# Reshaping a minibinder's interface with a DUF2262 protein

The target was a DUF2262 domain-containing protein from Cyanophyceae.

Target sequence: MWFWEKESVEYEVFKKYEPALLTIGVNFADAEVQDALEGCSLDLEDALRSAIEYALWLSEHEKEIFPNALLIRALQDNWKPKAWRDEYLEREMFSSPGQRWWNAAEKMWGRDVRNQLVVDVFFDGAGEFIKFSNGKEIRVKTAWVWGWERLLEYASPISVYR

Starting minibinder sequence: SPRLTKRQFYDIFQAALRRLIDSGVKPDDPDFRERALRLFLRLVREAGESFGEDYSAEALREAEEAFEAFYERFMRRYRRRQQ

Folding the sequences together gives this model.
């Protein structure tokens, strides 16, 4: 659970970048990561963008990324992005298994069916989960293993065929 | 809509505080809140004037409410960092 109020601008800002940071391996349960985020009183978005921008640079130069340390330093030192583009968030290195599943579901079921069946793809501290409109949930990892036919039956209510 | 959004108020708030802090005024200074509010409202007024005088006045009313929430959260985080 986050220390930001759910409808605050700070929470909204964080949620935009959270998937990318999680994908590169940030452990948000880590106390130092939490402390750095909570202590970032000003320019949170700049720090988040800078961390992602630097992670991209490290990856492009085949250098190792230490995600927690990188994010903590960006927050503590108030890093500024150099040439931020929102399209960086769409790079393959920043796409989580849940995000890839969401996109694959569109290809397999079509956008309309996916949007009808899926309420949310989310992180819950134990991993990534899919919540279906019928109230059922499943771990993204398990959804990938089940295959699309079985998953469609699981996600569909009995009345989906009317 | 030509109105300033909550996100725009937030961006202006951060710019105001950054300018004030960079000028050497610390958040612990007893005058900090008053100076921050004054600068914030000035910047909001300037942004609102691009939409007209009537919007500028309305924007200031909304901005004062937003500032209070933003400032409370900023100070809570600042004080925690000092611990």
């Amino acid at each position: 659970m986050w220390f930001w109020e759910k409808e605050s601008v700070e929470y909204e800002v964080f949620k935009k970048y959270e998937p990318a940071l999680l994908t590169i391996g940030v452990n948000f349960a880590d106390a130092e990561v939490q402390d750095a985020l909570e202590g970032c009183s000003l320019d949170l978005e700049d720090a988040l963008r800078s961390a992602i921008e630097y992670a991209l640079w490290l990856s492009e130069h085949e250098k190792e990324i230490f995600p927690n340390a990188l994010l903590i330093r960006a927050l503590q030192d108030n890093w500024k992005p150099k040439a931020w583009r929102d399209e960086y968030l769409e790079r393959e290195m920043f796409s989580s298994p849940g995000q890839r599943w969401w996109n694959a579901a569109e290809k397999m079921w079509g956008r309309d069916v996916r949007n009808q069946l899926v309420v949310d793809v989310f992180f819950d501290g134990a991993g990534e989960f899919i919540k279906f409109s019928n109230g059922k949930e499943i771990r993204v990892k398990t959804a990938w293993v089940w295959g699309w036919e079985r998953l469609l039956e699981y996600a569909s209510p009995i009345s989906v065929y009317r | 809509s030509p109105r300033l959004t909550k996100r725009q108020f937030y961006d202006i708030f951060q710019a105001a505080l950054r300018r004030l802090i960079d000028s050497g005024v610390k958040p612990d200074d007893p005058d900090f809140r008053e100076r921050a509010l004054r600068l914030f409202l000035r910047l909001v007024r300037e942004a609102g004037e691009s939409f007209g005088e009537d919007y500028s006045a309305e924007a200031l009313r909304e901005a004062e409410e937003a500032f209070e929430a933003f400032y409370e959260r900023f100070m809570r985080r600042y004080r925690r960092r000092q611990q």

All structures and binding outcomes here were computed, and none was measured.

## The surface around target Leu42

Step 1 changed binder glutamine 14 to histidine and isoleucine 21 to histidine. Recognition of the target was predicted to deteriorate sharply, so the starting design remained the reference, the best design so far. In the binder's first helix, Gln14 had rested against target Leu42 and hydrogen-bonded to the backbone of target Asp43, while Ile21 only grazed that leucine. The variant could not be placed reliably, perhaps because a rigid ring could not reproduce glutamine's hydrogen bond.

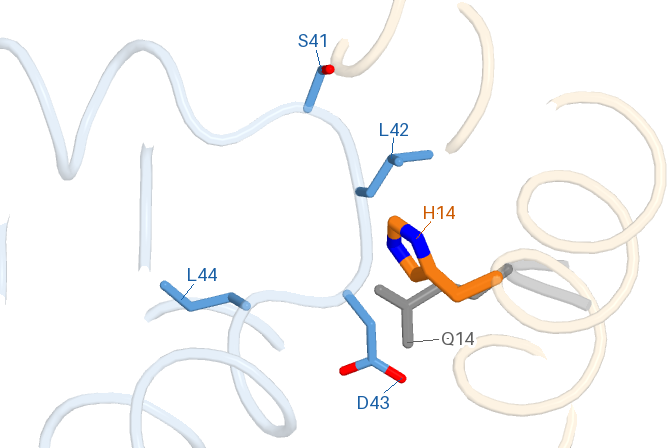
Binder glutamine 14 (gray) to histidine (orange), with target Ser41, Leu42, Asp43 and Leu44 in blue. Dashes in these pictures mark polar contacts in a single prediction; the discussion ignores those that don't recur across predictions.

For step 2, glutamine 14 to isoleucine, leucine 17 to tryptophan and arginine 81 to isoleucine, the computed verdict was strongly unfavorable. Binder Leu17 had joined Gln14 against target Leu42, and binder Arg81, in the third helix, had hydrogen-bonded to the backbone of target Gly39. No dependable complex emerged. Lost hydrogen bonds or crowding by tryptophan could each have been responsible.

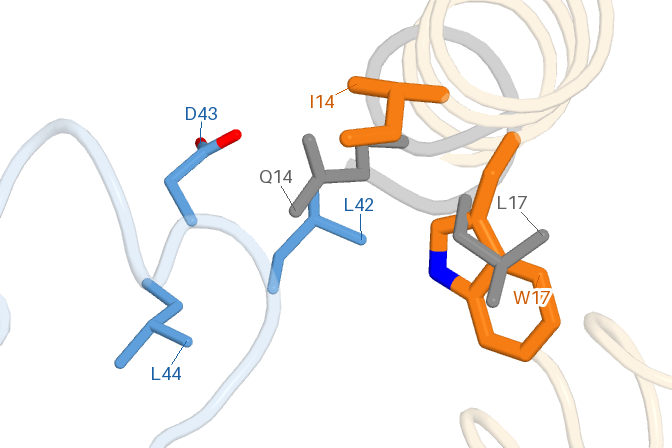
Glutamine 14 to isoleucine and leucine 17 to tryptophan, beside target Leu42, Asp43 and Leu44.

In step 3, the predicted effect of leucine 17 to tryptophan, phenylalanine 74 to histidine and arginine 81 to asparagine was a large reduction in binding. Binder Phe74 had covered target Ser41 and Leu42 from the third helix. A more polar ring may have suited that leucine poorly, but the new arrangement was uncertain and no swap was isolated.

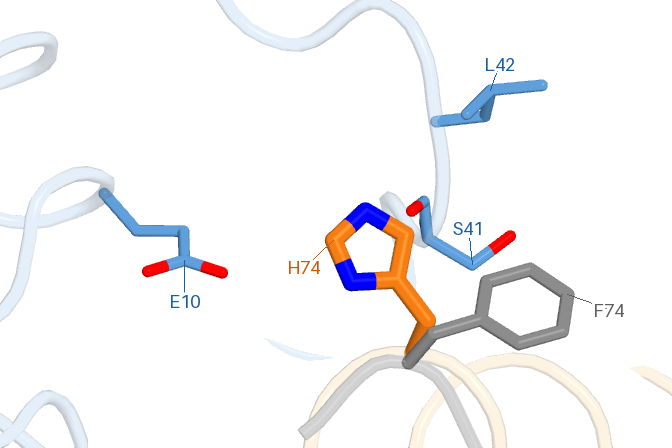
Phenylalanine 74 to histidine, near target Glu10, Ser41 and Leu42.

The step 4 binder, with glutamine 14 to serine, leucine 17 to glutamine and phenylalanine 74 to leucine, was expected to bind far less avidly than the reference. It found no convincing position on the target. Each original side chain had touched target Leu42, so smaller or more polar replacements plausibly left it less well buried.

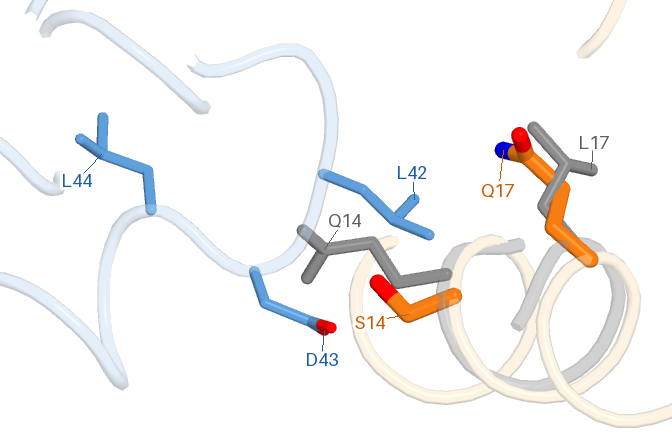
Glutamine 14 to serine and leucine 17 to glutamine, laid onto the reference pose beside target Leu42 and Asp43.

## The third helix and target Glu10 and Glu38

With the reference as baseline, step 5, arginine 73 to tyrosine and arginine 77 to lysine, kept predicted affinity about level and was not retained. Both arginines had formed salt bridges with target Glu10. Binder Tyr73 instead hydrogen-bonded to target Glu10 and Trp4, while binder Lys77 kept the bridge and bonded to the backbone of target Cys40. These gains may have offset the lost bridge and binder Gln14's lost packing against target Leu42.

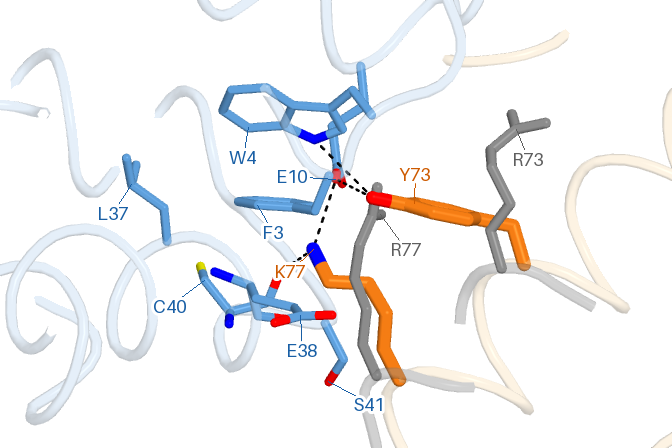
Arginine 73 to tyrosine and arginine 77 to lysine, with target Trp4, Glu10, Glu38 and Cys40.

Step 6 tested phenylalanine 70 to isoleucine, arginine 77 to aspartate and arginine 81 to alanine. This design was modelled as binding much more weakly, with no trustworthy placement. Binder Phe70 had only brushed target Val9. Aspartate may have repelled target Glu10, and alanine could not offer arginine's side-chain hydrogen bond near target Gly39.

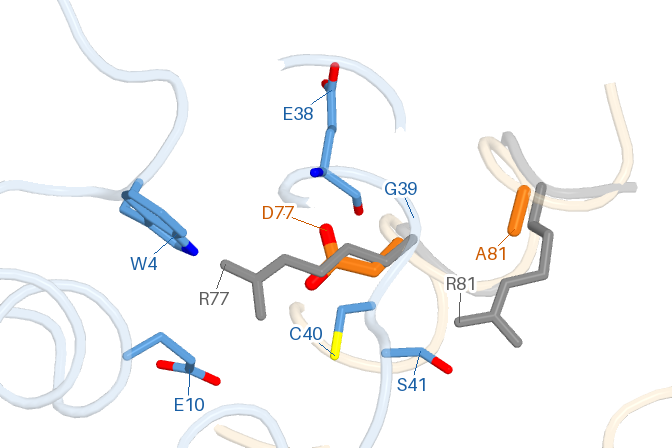
Arginine 77 to aspartate and arginine 81 to alanine, laid onto the reference pose near target Glu10, Glu38 and Gly39.

With aspartate 28 to glutamate, arginine 77 to glycine and arginine 80 to phenylalanine in step 7, recognition was predicted to improve, and this became the reference. Binder position 28, in a loop, made no lasting contact either way. Binder Gly77 gave up the bridge to target Glu10, and binder Phe80 lost the bridge to target Glu38 but lay against both it and Asp35. Binder Arg81 gained packing against target Gly39 and Gln76. A closer fit may have outweighed the lost salt bridges, which often contribute little when exposed to water.

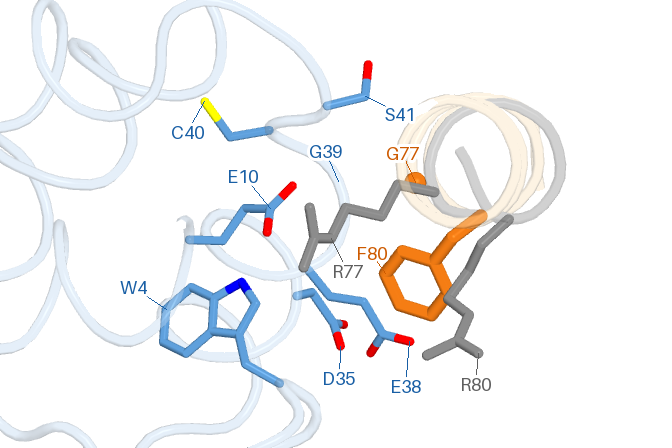
Arginine 77 to glycine and arginine 80 to phenylalanine, with target Glu10, Asp35, Glu38 and Gly39.

## Binder Phe74 and its neighbors

For step 8, glutamine 14 to methionine, isoleucine 21 to leucine and phenylalanine 74 to histidine, the predicted verdict was heavily unfavorable. The new contacts could not be established. Methionine lacked the amide suited to bonding with the backbone of target Asp43, and histidine again put polarity beside target Leu42. Either probably mattered more than the peripheral swap at binder position 21.

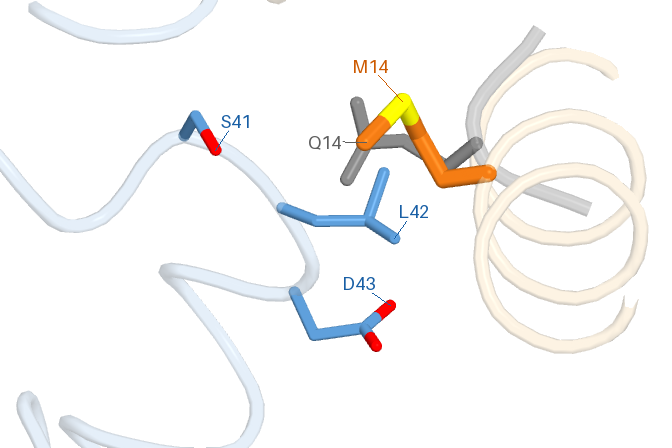
Glutamine 14 to methionine, laid onto the reference pose beside target Ser41, Leu42 and Asp43.

In step 9, the computed effect of arginine 73 to lysine, phenylalanine 74 to leucine and arginine 76 to methionine was a steep reduction in binding. Binder Arg73 had paired with target Glu10, and binder Arg76 with target Glu5. The variant had no clear binding mode. Shorter reach, lost charge and the missing ring over target Leu42 were all possible causes.

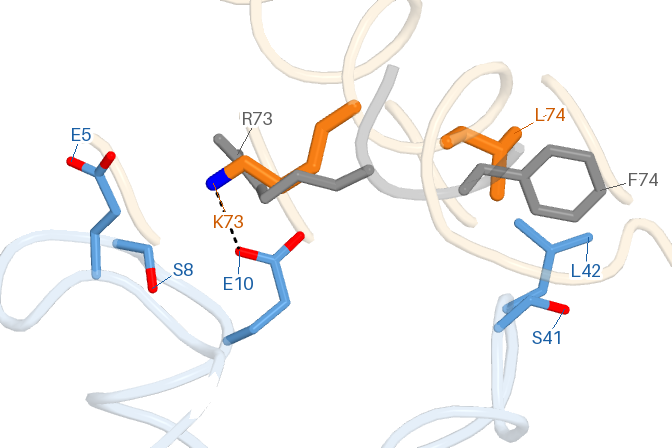
Arginine 73 to lysine and phenylalanine 74 to leucine, with target Ser8, Glu10, Ser41 and Leu42.

## The target's acidic rim

The step 10 binder, with lysine 6 to glutamate, glycine 77 to arginine and phenylalanine 80 to arginine, was expected to bind less avidly than the reference. Binder Glu6 still touched target Val9 but lost lysine's hydrogen bond to the backbone of target Glu7. The restored arginines regained their bridges to target Glu10 and Glu38, while contact with target Asp35 disappeared. Extra salt bridges thus did not guarantee a better prediction.

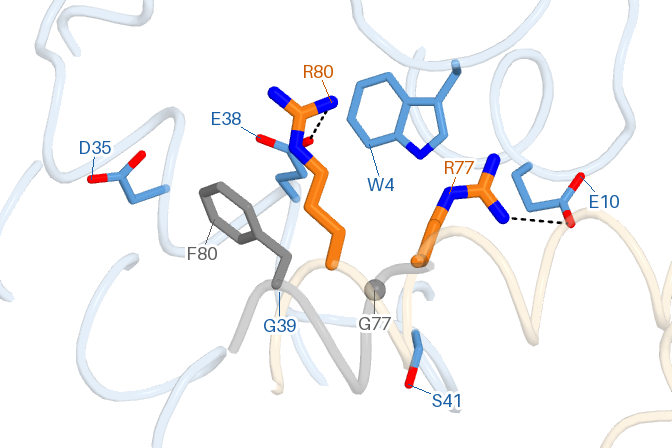
Glycine 77 to arginine and phenylalanine 80 to arginine, near target Glu10, Asp35 and Glu38.

Step 11, arginine 18 to lysine, serine 50 to glutamate and glutamate 65 to valine, kept modelled affinity near baseline and was set aside. Binder Lys18 preserved the salt bridge to target Asp43. It lost arginine's packing against target Leu42 but also avoided the like charge of target Lys80, possibly an even trade. Binder positions 50 and 65 had no persistent contact with the target.

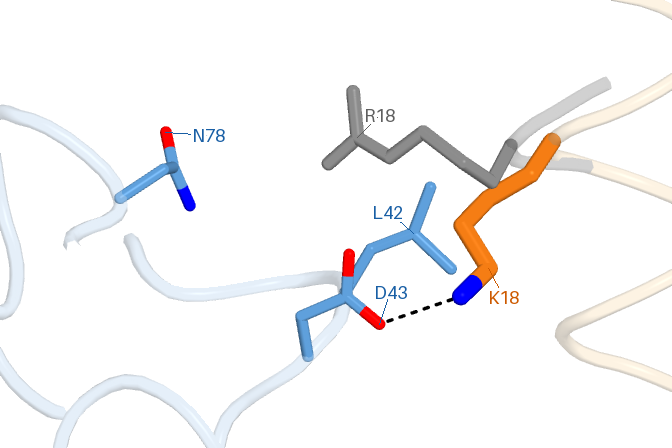
Arginine 18 to lysine, beside target Leu42, Asp43 and Asn78.

Step 12 evaluated glutamate 34 to serine, alanine 57 to proline and phenylalanine 80 to lysine. This design was predicted to bind about as strongly as the reference, which stayed in place. The first two swaps lay outside the interface. Binder Lys80 kept the packing against target Asp35 and Glu38 and added salt bridges to both, suggesting that covering this patch mattered more than matching its charge.

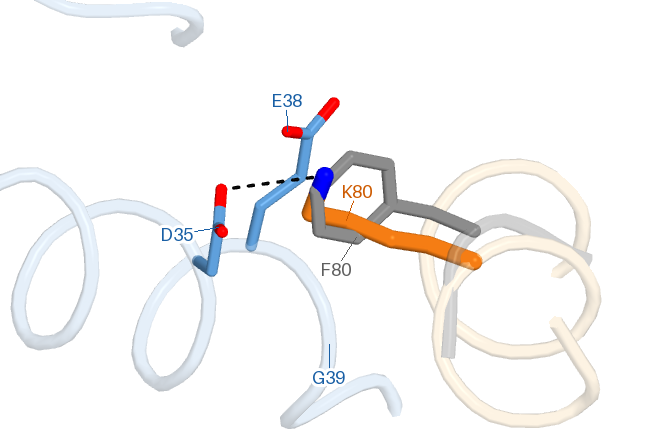
Phenylalanine 80 to lysine, with target Asp35, Glu38 and Gly39.

With arginine 73 to lysine and glycine 77 to methionine in step 13, recognition was predicted to deteriorate greatly. Binder Arg73 had lain along target Ser8 and Glu10, while binder Gly77 only skimmed the surface. No credible complex was available to explain the drop. Because position 77 had accommodated long arginine and lysine side chains, suspicion leaned toward Lys73, also present in step 9.

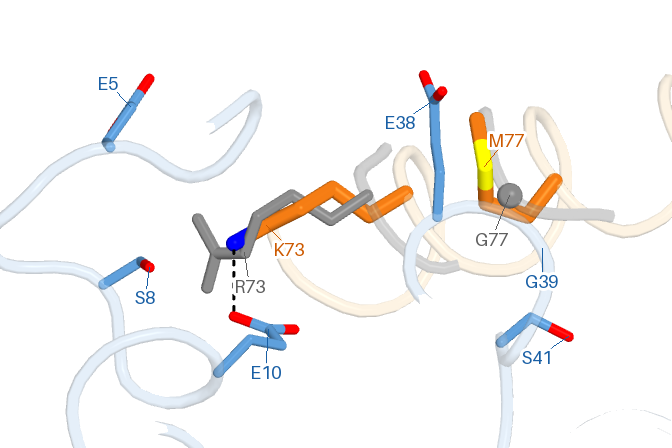
Arginine 73 to lysine and glycine 77 to methionine, near target Ser8, Glu10, Glu38 and Ser41.

For step 14, arginine 18 to lysine and phenylalanine 80 to valine, the computed verdict was favorable, and both swaps entered the reference. Binder Lys18 again paired with target Asp43, and binder Val80 touched target Gly39 as well as Asp35 and Glu38. Binder Gln14 gained a hydrogen bond to the backbone of target Ser41, and binder Arg76 settled against target Glu38. Binder Arg81 moved its hydrogen bond from the backbone of target Gln76 to that of Gly39, where it lost packing. Since Lys18 had appeared in a neutral step, compact valine seemed the likelier contributor.

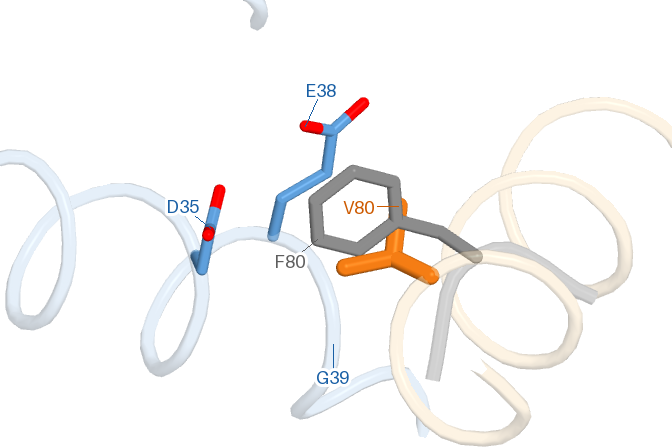
Phenylalanine 80 to valine, with target Asp35, Glu38 and Gly39.

In step 15, the predicted effect of glutamate 72 to arginine and valine 80 to phenylalanine was a large reduction in binding. Binder position 72, previously without a stable contact, gained a salt bridge to target Glu5. However, binder Phe80 lost valine's contact with target Gly39, and the links from binder Gln14 to target Ser41 and the packing of binder Arg76 against target Glu38 went too. This fitted a preference for valine, although Arg72 may have added to the loss.

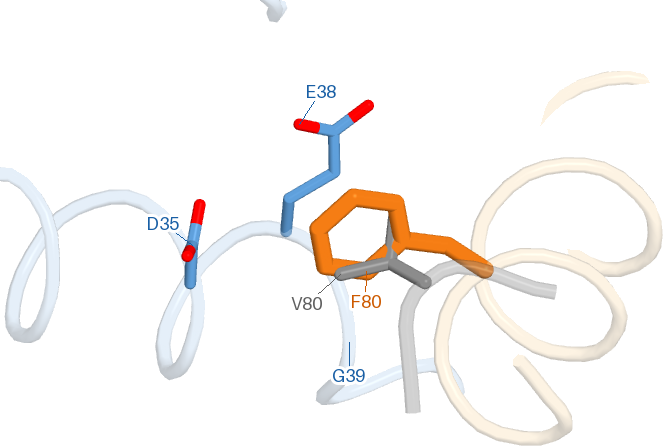
Valine 80 to phenylalanine, with target Asp35, Glu38 and Gly39.

## The whole interface

The best design came from step 14. It carried arginine 18 to lysine, aspartate 28 to glutamate, arginine 77 to glycine and arginine 80 to valine. Its interface was modelled with confidence, and it was predicted to bind far better than the start.

Final sequence: SPRLTKRQFYDIFQAALKRLIDSGVKPEDPDFRERALRLFLRLVREAGESFGEDYSAEALREAEEAFEAFYERFMRGYRVRQQ

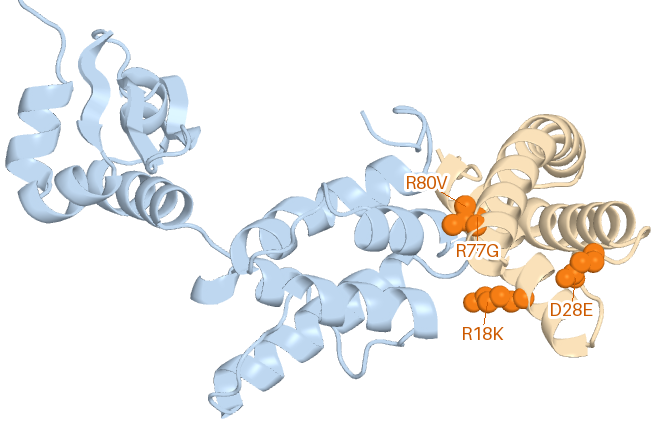
The final complex, with the target pale blue, the binder pale orange and the side chains that differ from the start as orange spheres.

The predictions favored a binder that enclosed target Leu42, with Gln14 bonding to the neighboring backbone and Phe74 supplying a nonpolar ring. Every variant that altered either fared far worse, as did those altering binder Leu17, though always alongside other swaps. Around this center, binder Arg7, Lys18, Arg73 and Arg76 paired with target Glu45, Asp43, Glu10 and Glu38, respectively. Binder Tyr10 covered target Val9 and Glu10, while binder Lys6 and Arg81 hydrogen-bonded to the target backbone.

Near the end of the binder's third helix, the predictions favored small side chains, with glycine at 77 and valine at 80. They disfavored combinations that placed an acid at 6 or 77, put lysine at 73 or removed Arg81, and they gave no reason to add salt bridges at the expense of a close fit.